Interviewer: The target is protein PnpD from Pseudomonas: MALHHKLCHTLGVTFNLPHAETHTIVLPDAIAYNEDHAKAQTARISFALGVEGTVPGAALALYDLAVELGAPTALESLGVGEGDMQRAADIALQNPYWNPAPIEHDAILKLLSNALQGNRPA

The starting minibinder is: SLSIRDAVDAAAVIMDGGEAPELDPIPERIVERLRRRGEGSPRAERLRRRLIRLLEVRQELAREAAAAQ

A model of the two together, with the target as the first chain:
């Protein structure tokens, strides 16, 4: 998924964040961002997670899986803050990359702020 | 741990529609290891089954991409 990899690369390179934790924290929000443009893929993840036909979709199911596994859910636990999310959004948008959904600065910043705080994806 | 990273990688491949076949096929050893590592509690068994399903879907996509080449 282009957005997930782009954001994680930006965060990792810019702030020297650990790879596995960064990818785990960002993935649920990246899936939520793209789910209207990747419904078949989202449905396969939901089927695999056993949540097809429930209120939570694939993004929420992956977030809850991370919680159950004891994995970190918030980028702030890795030592970054809201100002860093502003910088990451600016850097990530300097070189656009292909993504199923349109890439918009305010939407990306909202994604990163949600990942920063470790909120369940909206 | 191997389980959460594998789940994240599997979900990412699924989101790309299996168009990233360059990822190594999911080793059946990883799936078999997950099946054996259950703690016996209903929660641990449910979690293990979810991880196995994600890895199996990723494996199917990798096989489908290879067959189309």
């Amino acid at each position: 998924m282009a957005l997930h990899h782009k954001l994680c690369h930006t965060l990792g390179v810019t702030f020297n964040l650990p790879h596995a934790e960064t990818h785990t924290i960002v993935l649920p929000d990246a899936i939520a961002y793209n789910e209207d443009h990747a419904k078949a893929q989202t449905a396969r993840i939901s089927f695999a997670l056993g949540v097809e036909g429930t209120v939570p979709g694939a993004a929420l199911a992956l977030y809850d899986l991370a919680v159950e596994l004891g994995a970190p859910t918030a980028l702030e636990s890795l030592g970054v803050g809201e100002g860093d999310m502003q910088r990451a959004a600016d850097i990530a948008l300097q070189n656009p990359y292909w993504n199923p959904a349109p890439i918009e600065h305010d939407a990306i910043l909202k994604l990163l702020s949600n990942a920063l705080q470790g909120n369940r994806p909206a | 741990s191997l389980s959460i990273r594998d789940a994240v990688d599997a979900a990412a491949v699924i989101m790309d529609g299996g168009e990233a076949p360059e990822l190594d096929p999911i080793p059946e050893r990883i799936v078999e290891r997950l099946r054996r590592r259950g703690e016996g509690s209903p929660r641990a068994e449910r979690l293990r089954r979810r991880l196995i399903r994600l890895l199996e879907v990723r494996q199917e996509l990798a096989r489908e991409a290879a067959a189309a080449q």

Designer: All structures and outcomes here are computational predictions, judged at the interface rather than measured.

Interviewer: Take p.Met15Glu. This methionine in the binder's first helix packs against target Met1, Ile31, Gln41, Thr42 and Ile45.

Designer: Predicted affinity falls, and no reliable pose emerges. Burying a charge in this largely nonpolar patch is probably costly. The starting design remains the reference, our best so far.

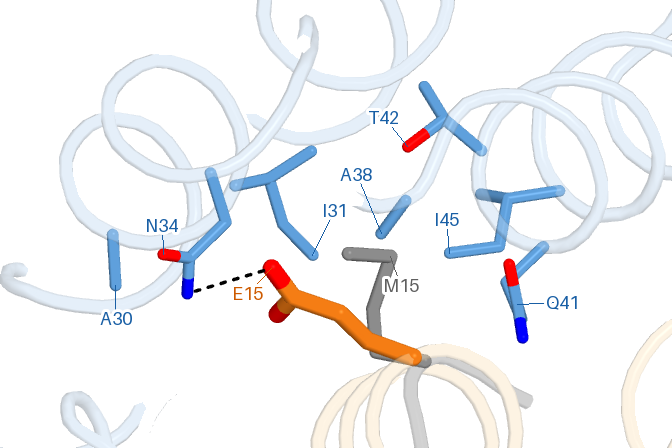
Binder p.Met15Glu near target Ile31, Gln41, Thr42 and Ile45, with the old side chain gray, the new orange and target residues blue. These views use one predicted model apiece and draw its polar contacts as dashes; the text counts only contacts that most of the models share.

Interviewer: And p.Ile14Ser? The isoleucine rests against target Gln41 and Ile45.

Designer: It scores below the reference, with uncertain docking. Small, polar serine likely cannot replace that hydrophobic packing.

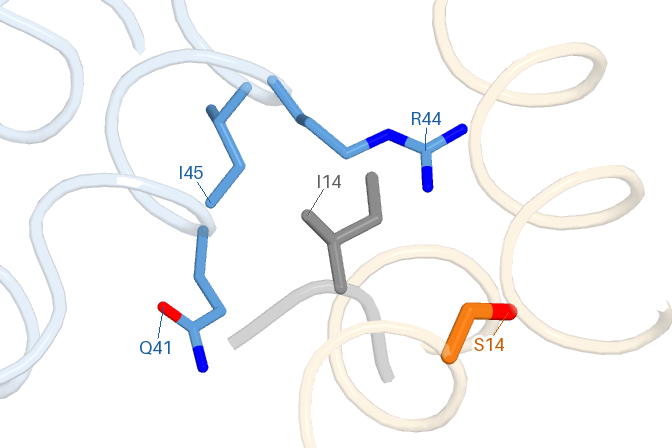
Binder p.Ile14Ser with target Gln41, Arg44 and Ile45.

Interviewer: In the third helix, Arg43 grazes target Glu68. What about p.Arg43Lys?

Designer: Predicted binding is essentially unchanged, so arginine stays. Lysine lies against Glu68 and preserves the positive charge, which may explain the tolerance.

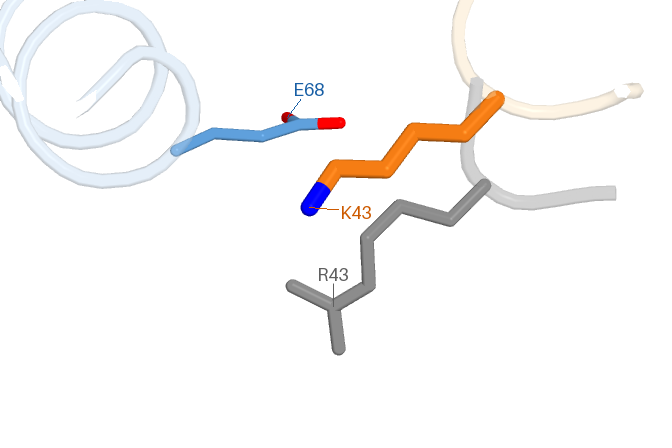
Binder p.Arg43Lys with target Glu68.

Interviewer: Consider p.Met15Trp with p.Gly17Phe. Met15 occupies the patch around target Ile31, while Gly17, in a loop, brushes target Gln41.

Designer: The modelled interaction gets weaker, without a dependable pose. Tryptophan may crowd the patch, or the loop may need glycine's flexibility.

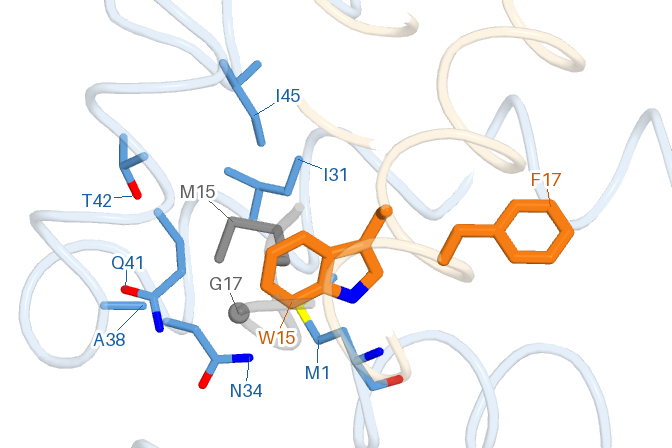
Binder p.Met15Trp and p.Gly17Phe near target Met1, Ile31, Gln41 and Ile45.

Interviewer: How does p.Leu61Val fare? This third-helix leucine leans on target Arg44.

Designer: Predicted affinity rises sharply, making this mutant the reference. Valine only skims Arg44, while binder Asp16 gains a hydrogen bond to target His5. A shorter side chain may let the binder settle better, though the contacts hardly explain so large a gain.

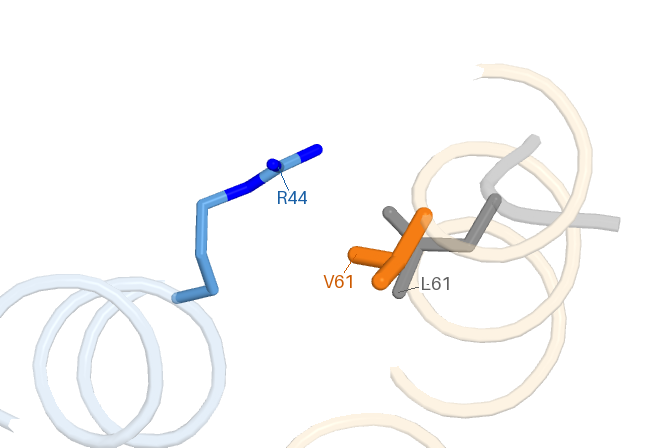
Binder p.Leu61Val with target Arg44.

Interviewer: What about p.Arg5Ser with p.Ile14Lys? Arg5 touches target Ala20, and Ile14 meets target Gln41 and Ile45.

Designer: The modelled interface deteriorates badly, leaving no trustworthy placement. Lysine brings charge to a hydrophobic contact, a plausible cause given the serine result at 14, but losing Arg5 could also matter.

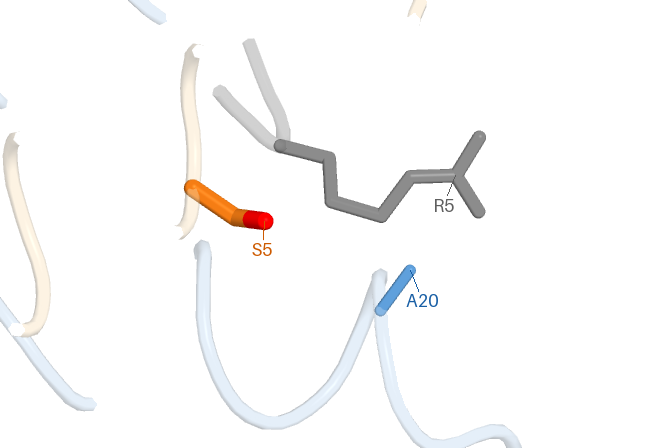
Binder p.Arg5Ser with target Ala20.

Interviewer: Take p.Val8Thr with p.Leu47Tyr. Val8 sits against target His23, Thr24 and Leu27, and Leu47 against target Leu69.

Designer: This scores about level with the reference, and neither change is kept. Threonine, shaped like valine, retains those neighbors and hydrogen-bonds to Thr24. Tyrosine reaches target Leu65 as well as Leu69. The cost of burying polar groups may offset the added contacts.

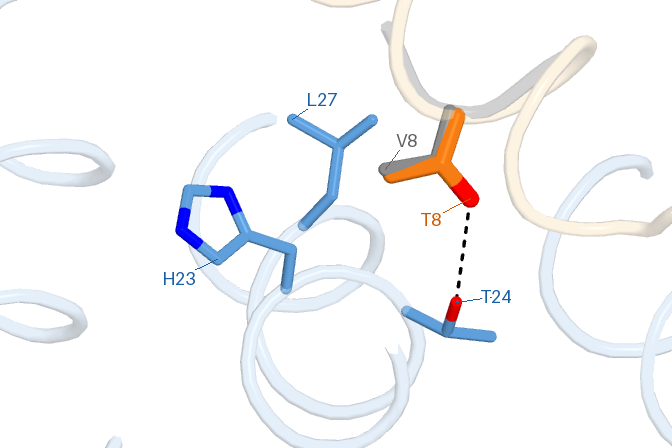
Binder p.Val8Thr with target His23, Thr24 and Leu27.

Interviewer: And p.Ala11Pro with p.Ile14Val? Ala11 contacts target Leu62, one helical turn from Ile14's contact with target Gln41 and Ile45.

Designer: Predicted binding is greatly reduced, and the pose is unresolved. Proline probably disrupts the helix, and valine may offer too little reach.

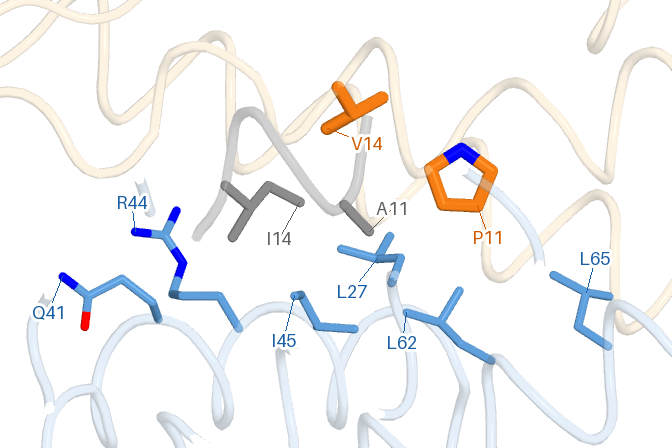
Binder p.Ala11Pro and p.Ile14Val near target Leu27, Gln41, Ile45 and Leu62.

Interviewer: Consider p.Ser3Met with p.Arg43Met. Ser3 has no lasting target contact, while Arg43 in the current reference forms a salt bridge with target Glu68.

Designer: The modelled interface improves, and both changes carry forward. Met3 packs on target Leu69, while Met43 makes no consistent contact. The added hydrophobic packing may outweigh the lost bridge, though neither change is tested alone.

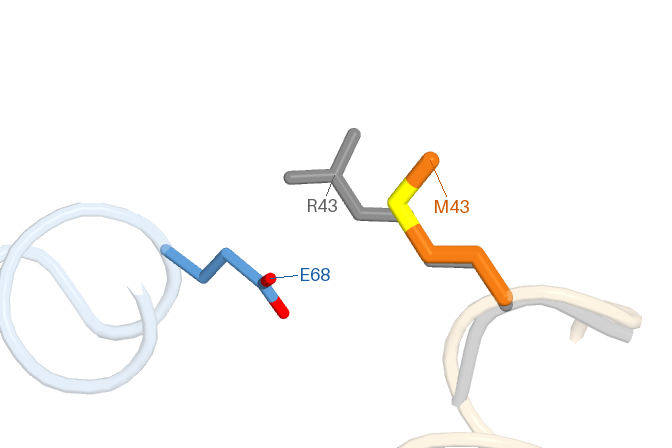
Binder p.Arg43Met with target Glu68.

Interviewer: What of p.Val8Leu with p.Glu60Ser? Val8 lies on target His23, Thr24 and Leu27, and Glu60 pairs with target Arg44.

Designer: Predicted affinity falls. Leucine contacts target Leu65 instead, and serine loses the salt bridge. Binder Arg5 gains packing on target His23, and binder Asp9 hydrogen-bonds to target His4 and His23. However, binder Met3 leaves target Leu69, and binder Ile4 leaves target Thr24 and Leu65. Leucine may be displacing the first helix, compounding the lost charge pair.

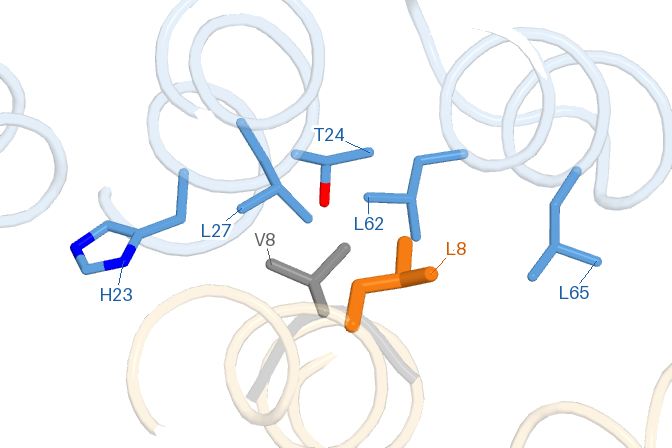
Binder p.Val8Leu with target His23, Thr24, Leu27 and Leu65.

Interviewer: How about p.Arg50His with p.Glu64Pro? Arg50 packs on target Leu49 and bridges to target Glu68, while Glu64 bridges to target Arg44.

Designer: That mutant scores far below the reference. Histidine keeps only the Leu49 contact, proline has no stable partner, and binder Val57 loses target Ala48. The missing salt bridges and a proline-distorted helix could each contribute.

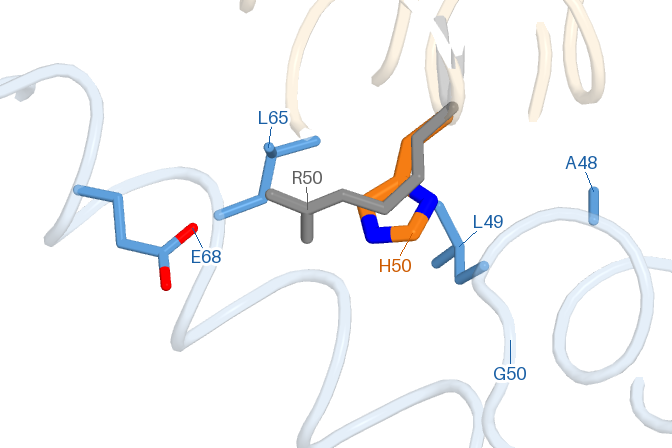
Binder p.Arg50His with target Leu49 and Glu68.

Interviewer: Take p.Ala12Leu with p.Gln59Ile. Ala12 scarcely reaches target His4, His5 and Leu27, and Gln59 has no regular target contact.

Designer: The modelled interaction gets stronger, so this becomes the reference. Leu12 packs on His4 and Leu27, while Ile59 stays uninvolved. Binder Leu54 gains contact with target Ile45 and Leu49, and binder Leu47 with target Glu68. Binder Ile4 loses target Leu65, Val8 loses target His23, and Asp16 loses its bond to target His5. Leu12 plausibly fills spare room, but the credit belongs to the pair.

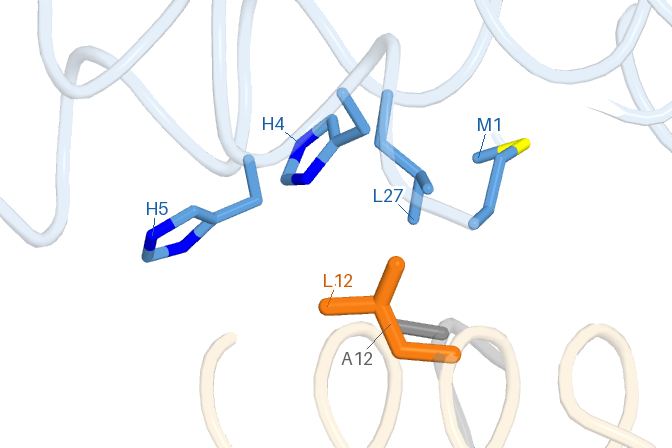
Binder p.Ala12Leu with target His4, His5 and Leu27.

Interviewer: And p.Leu47Gln with p.Arg53Met? Leu47 rests on target Glu68. Arg53 packs on target Ala48 and hydrogen-bonds to its backbone.

Designer: Predicted affinity falls steeply. Glutamine trades packing for a hydrogen bond to the Glu68 backbone, while methionine still touches Ala48 but cannot donate that hydrogen bond. Binder Ile4 and Val8 regain target Leu65 and His23, respectively, apparently too little compensation.

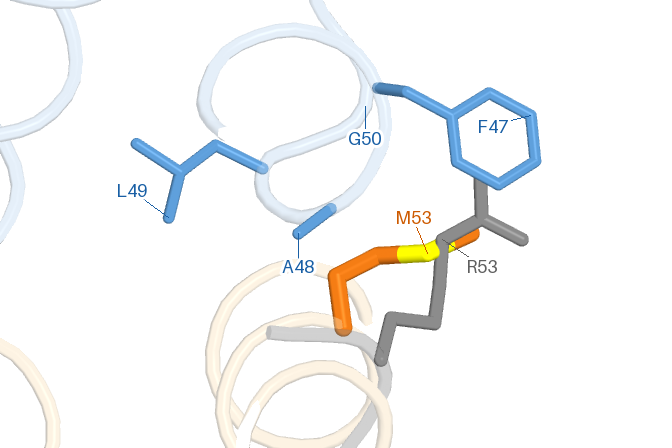
Binder p.Arg53Met with target Phe47, Ala48 and Leu49.

Interviewer: What happens with p.Leu54Met and p.Glu64Tyr? Leu54 nestles against target Ile45, Ala48 and Leu49, and Glu64 pairs with target Arg44.

Designer: The modelled interface deteriorates severely, with no credible pose. Tyrosine removes the complementary charge, and methionine may fit less snugly than branched leucine.

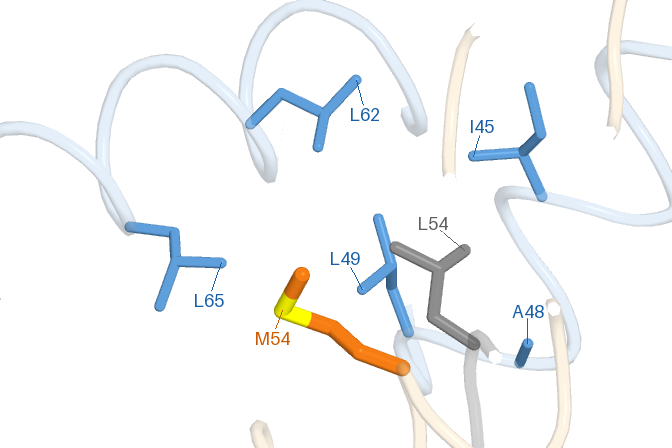
Binder p.Leu54Met with target Ile45, Ala48 and Leu49.

Interviewer: Consider p.Ser1Leu with p.Arg50Trp. Ser1, at the binder's tip, grazes target Leu69, and Arg50 bridges to target Glu68.

Designer: Predicted binding is heavily reduced, and the placement is uncertain. Like histidine, tryptophan lacks arginine's dependable positive charge, a likely problem, though the effect of Leu1 cannot be separated.

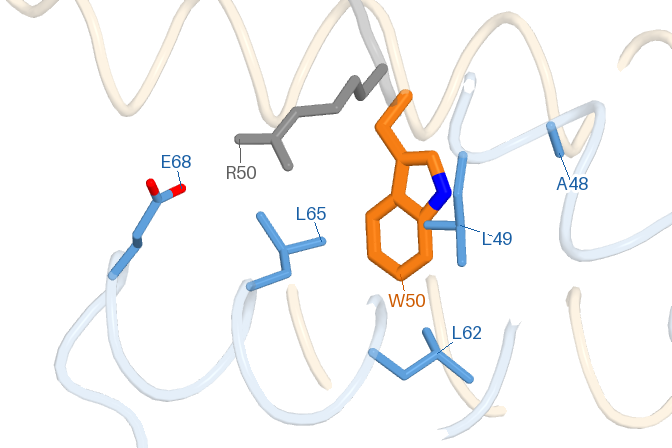
Binder p.Arg50Trp with target Leu49, Leu65 and Glu68.

Interviewer: And p.Met3Trp with p.Glu64Thr? Met3 touches target Leu69, and Glu64 forms its salt bridge with target Arg44.

Designer: The modelled interaction gets much weaker, with no settled pose. Tryptophan may be too bulky, and threonine cannot supply the negative charge.

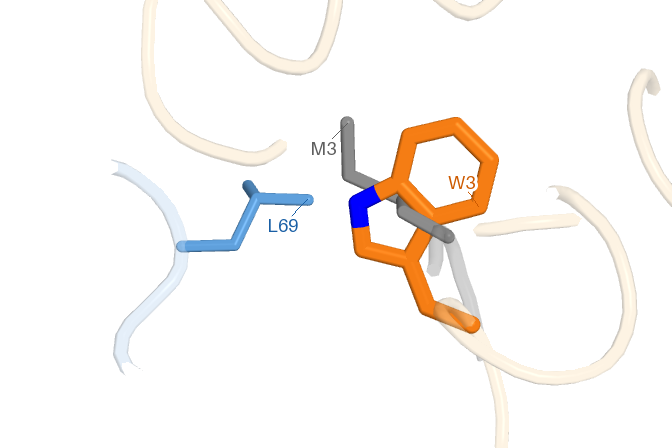
Binder p.Met3Trp with target Leu69.

Interviewer: Which design comes out best?

Designer: The one combining p.Ser3Met, p.Ala12Leu, p.Arg43Met, p.Gln59Ile and p.Leu61Val. It scores far above the start, with a confidently predicted interface.

Its sequence is: SLMIRDAVDAALVIMDGGEAPELDPIPERIVERLRRRGEGSPMAERLRRRLIRLLEVRIEVAREAAAAQ

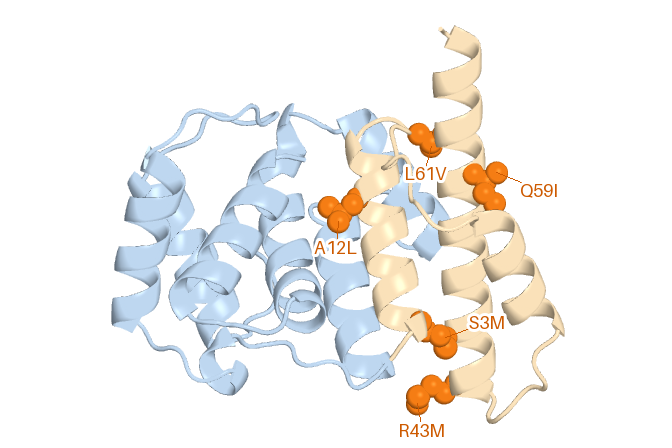
The final complex, with the target pale blue, the binder pale orange and changed side chains as orange spheres.

Interviewer: What does this target want from a binder?

Designer: The predictions favor well-fitted hydrophobic side chains along the binder's first helix. Met15 against target Ile31 and Ile45, and Ile14 against target Gln41 and Ile45, have the most direct support. Met3 and Ile4 cover target Leu69, Val8 and Leu12 meet target Leu27, and little Ala11 faces target Leu62.

On the third helix, they favor Leu54 against target Ile45 and Leu49, and valine over leucine at 61. Charged partners flank that packing: binder Arg50 for target Glu68, Glu60 and Glu64 for target Arg44, and Arg53 for the backbone of target Ala48. The evidence for these comes from paired changes, so their individual importance is less certain.

The predictions argue against polar or charged residues at 14 and 15, prolines within these helices, tryptophan at 3, 15 or 50, and giving up the charges at 50 and 64.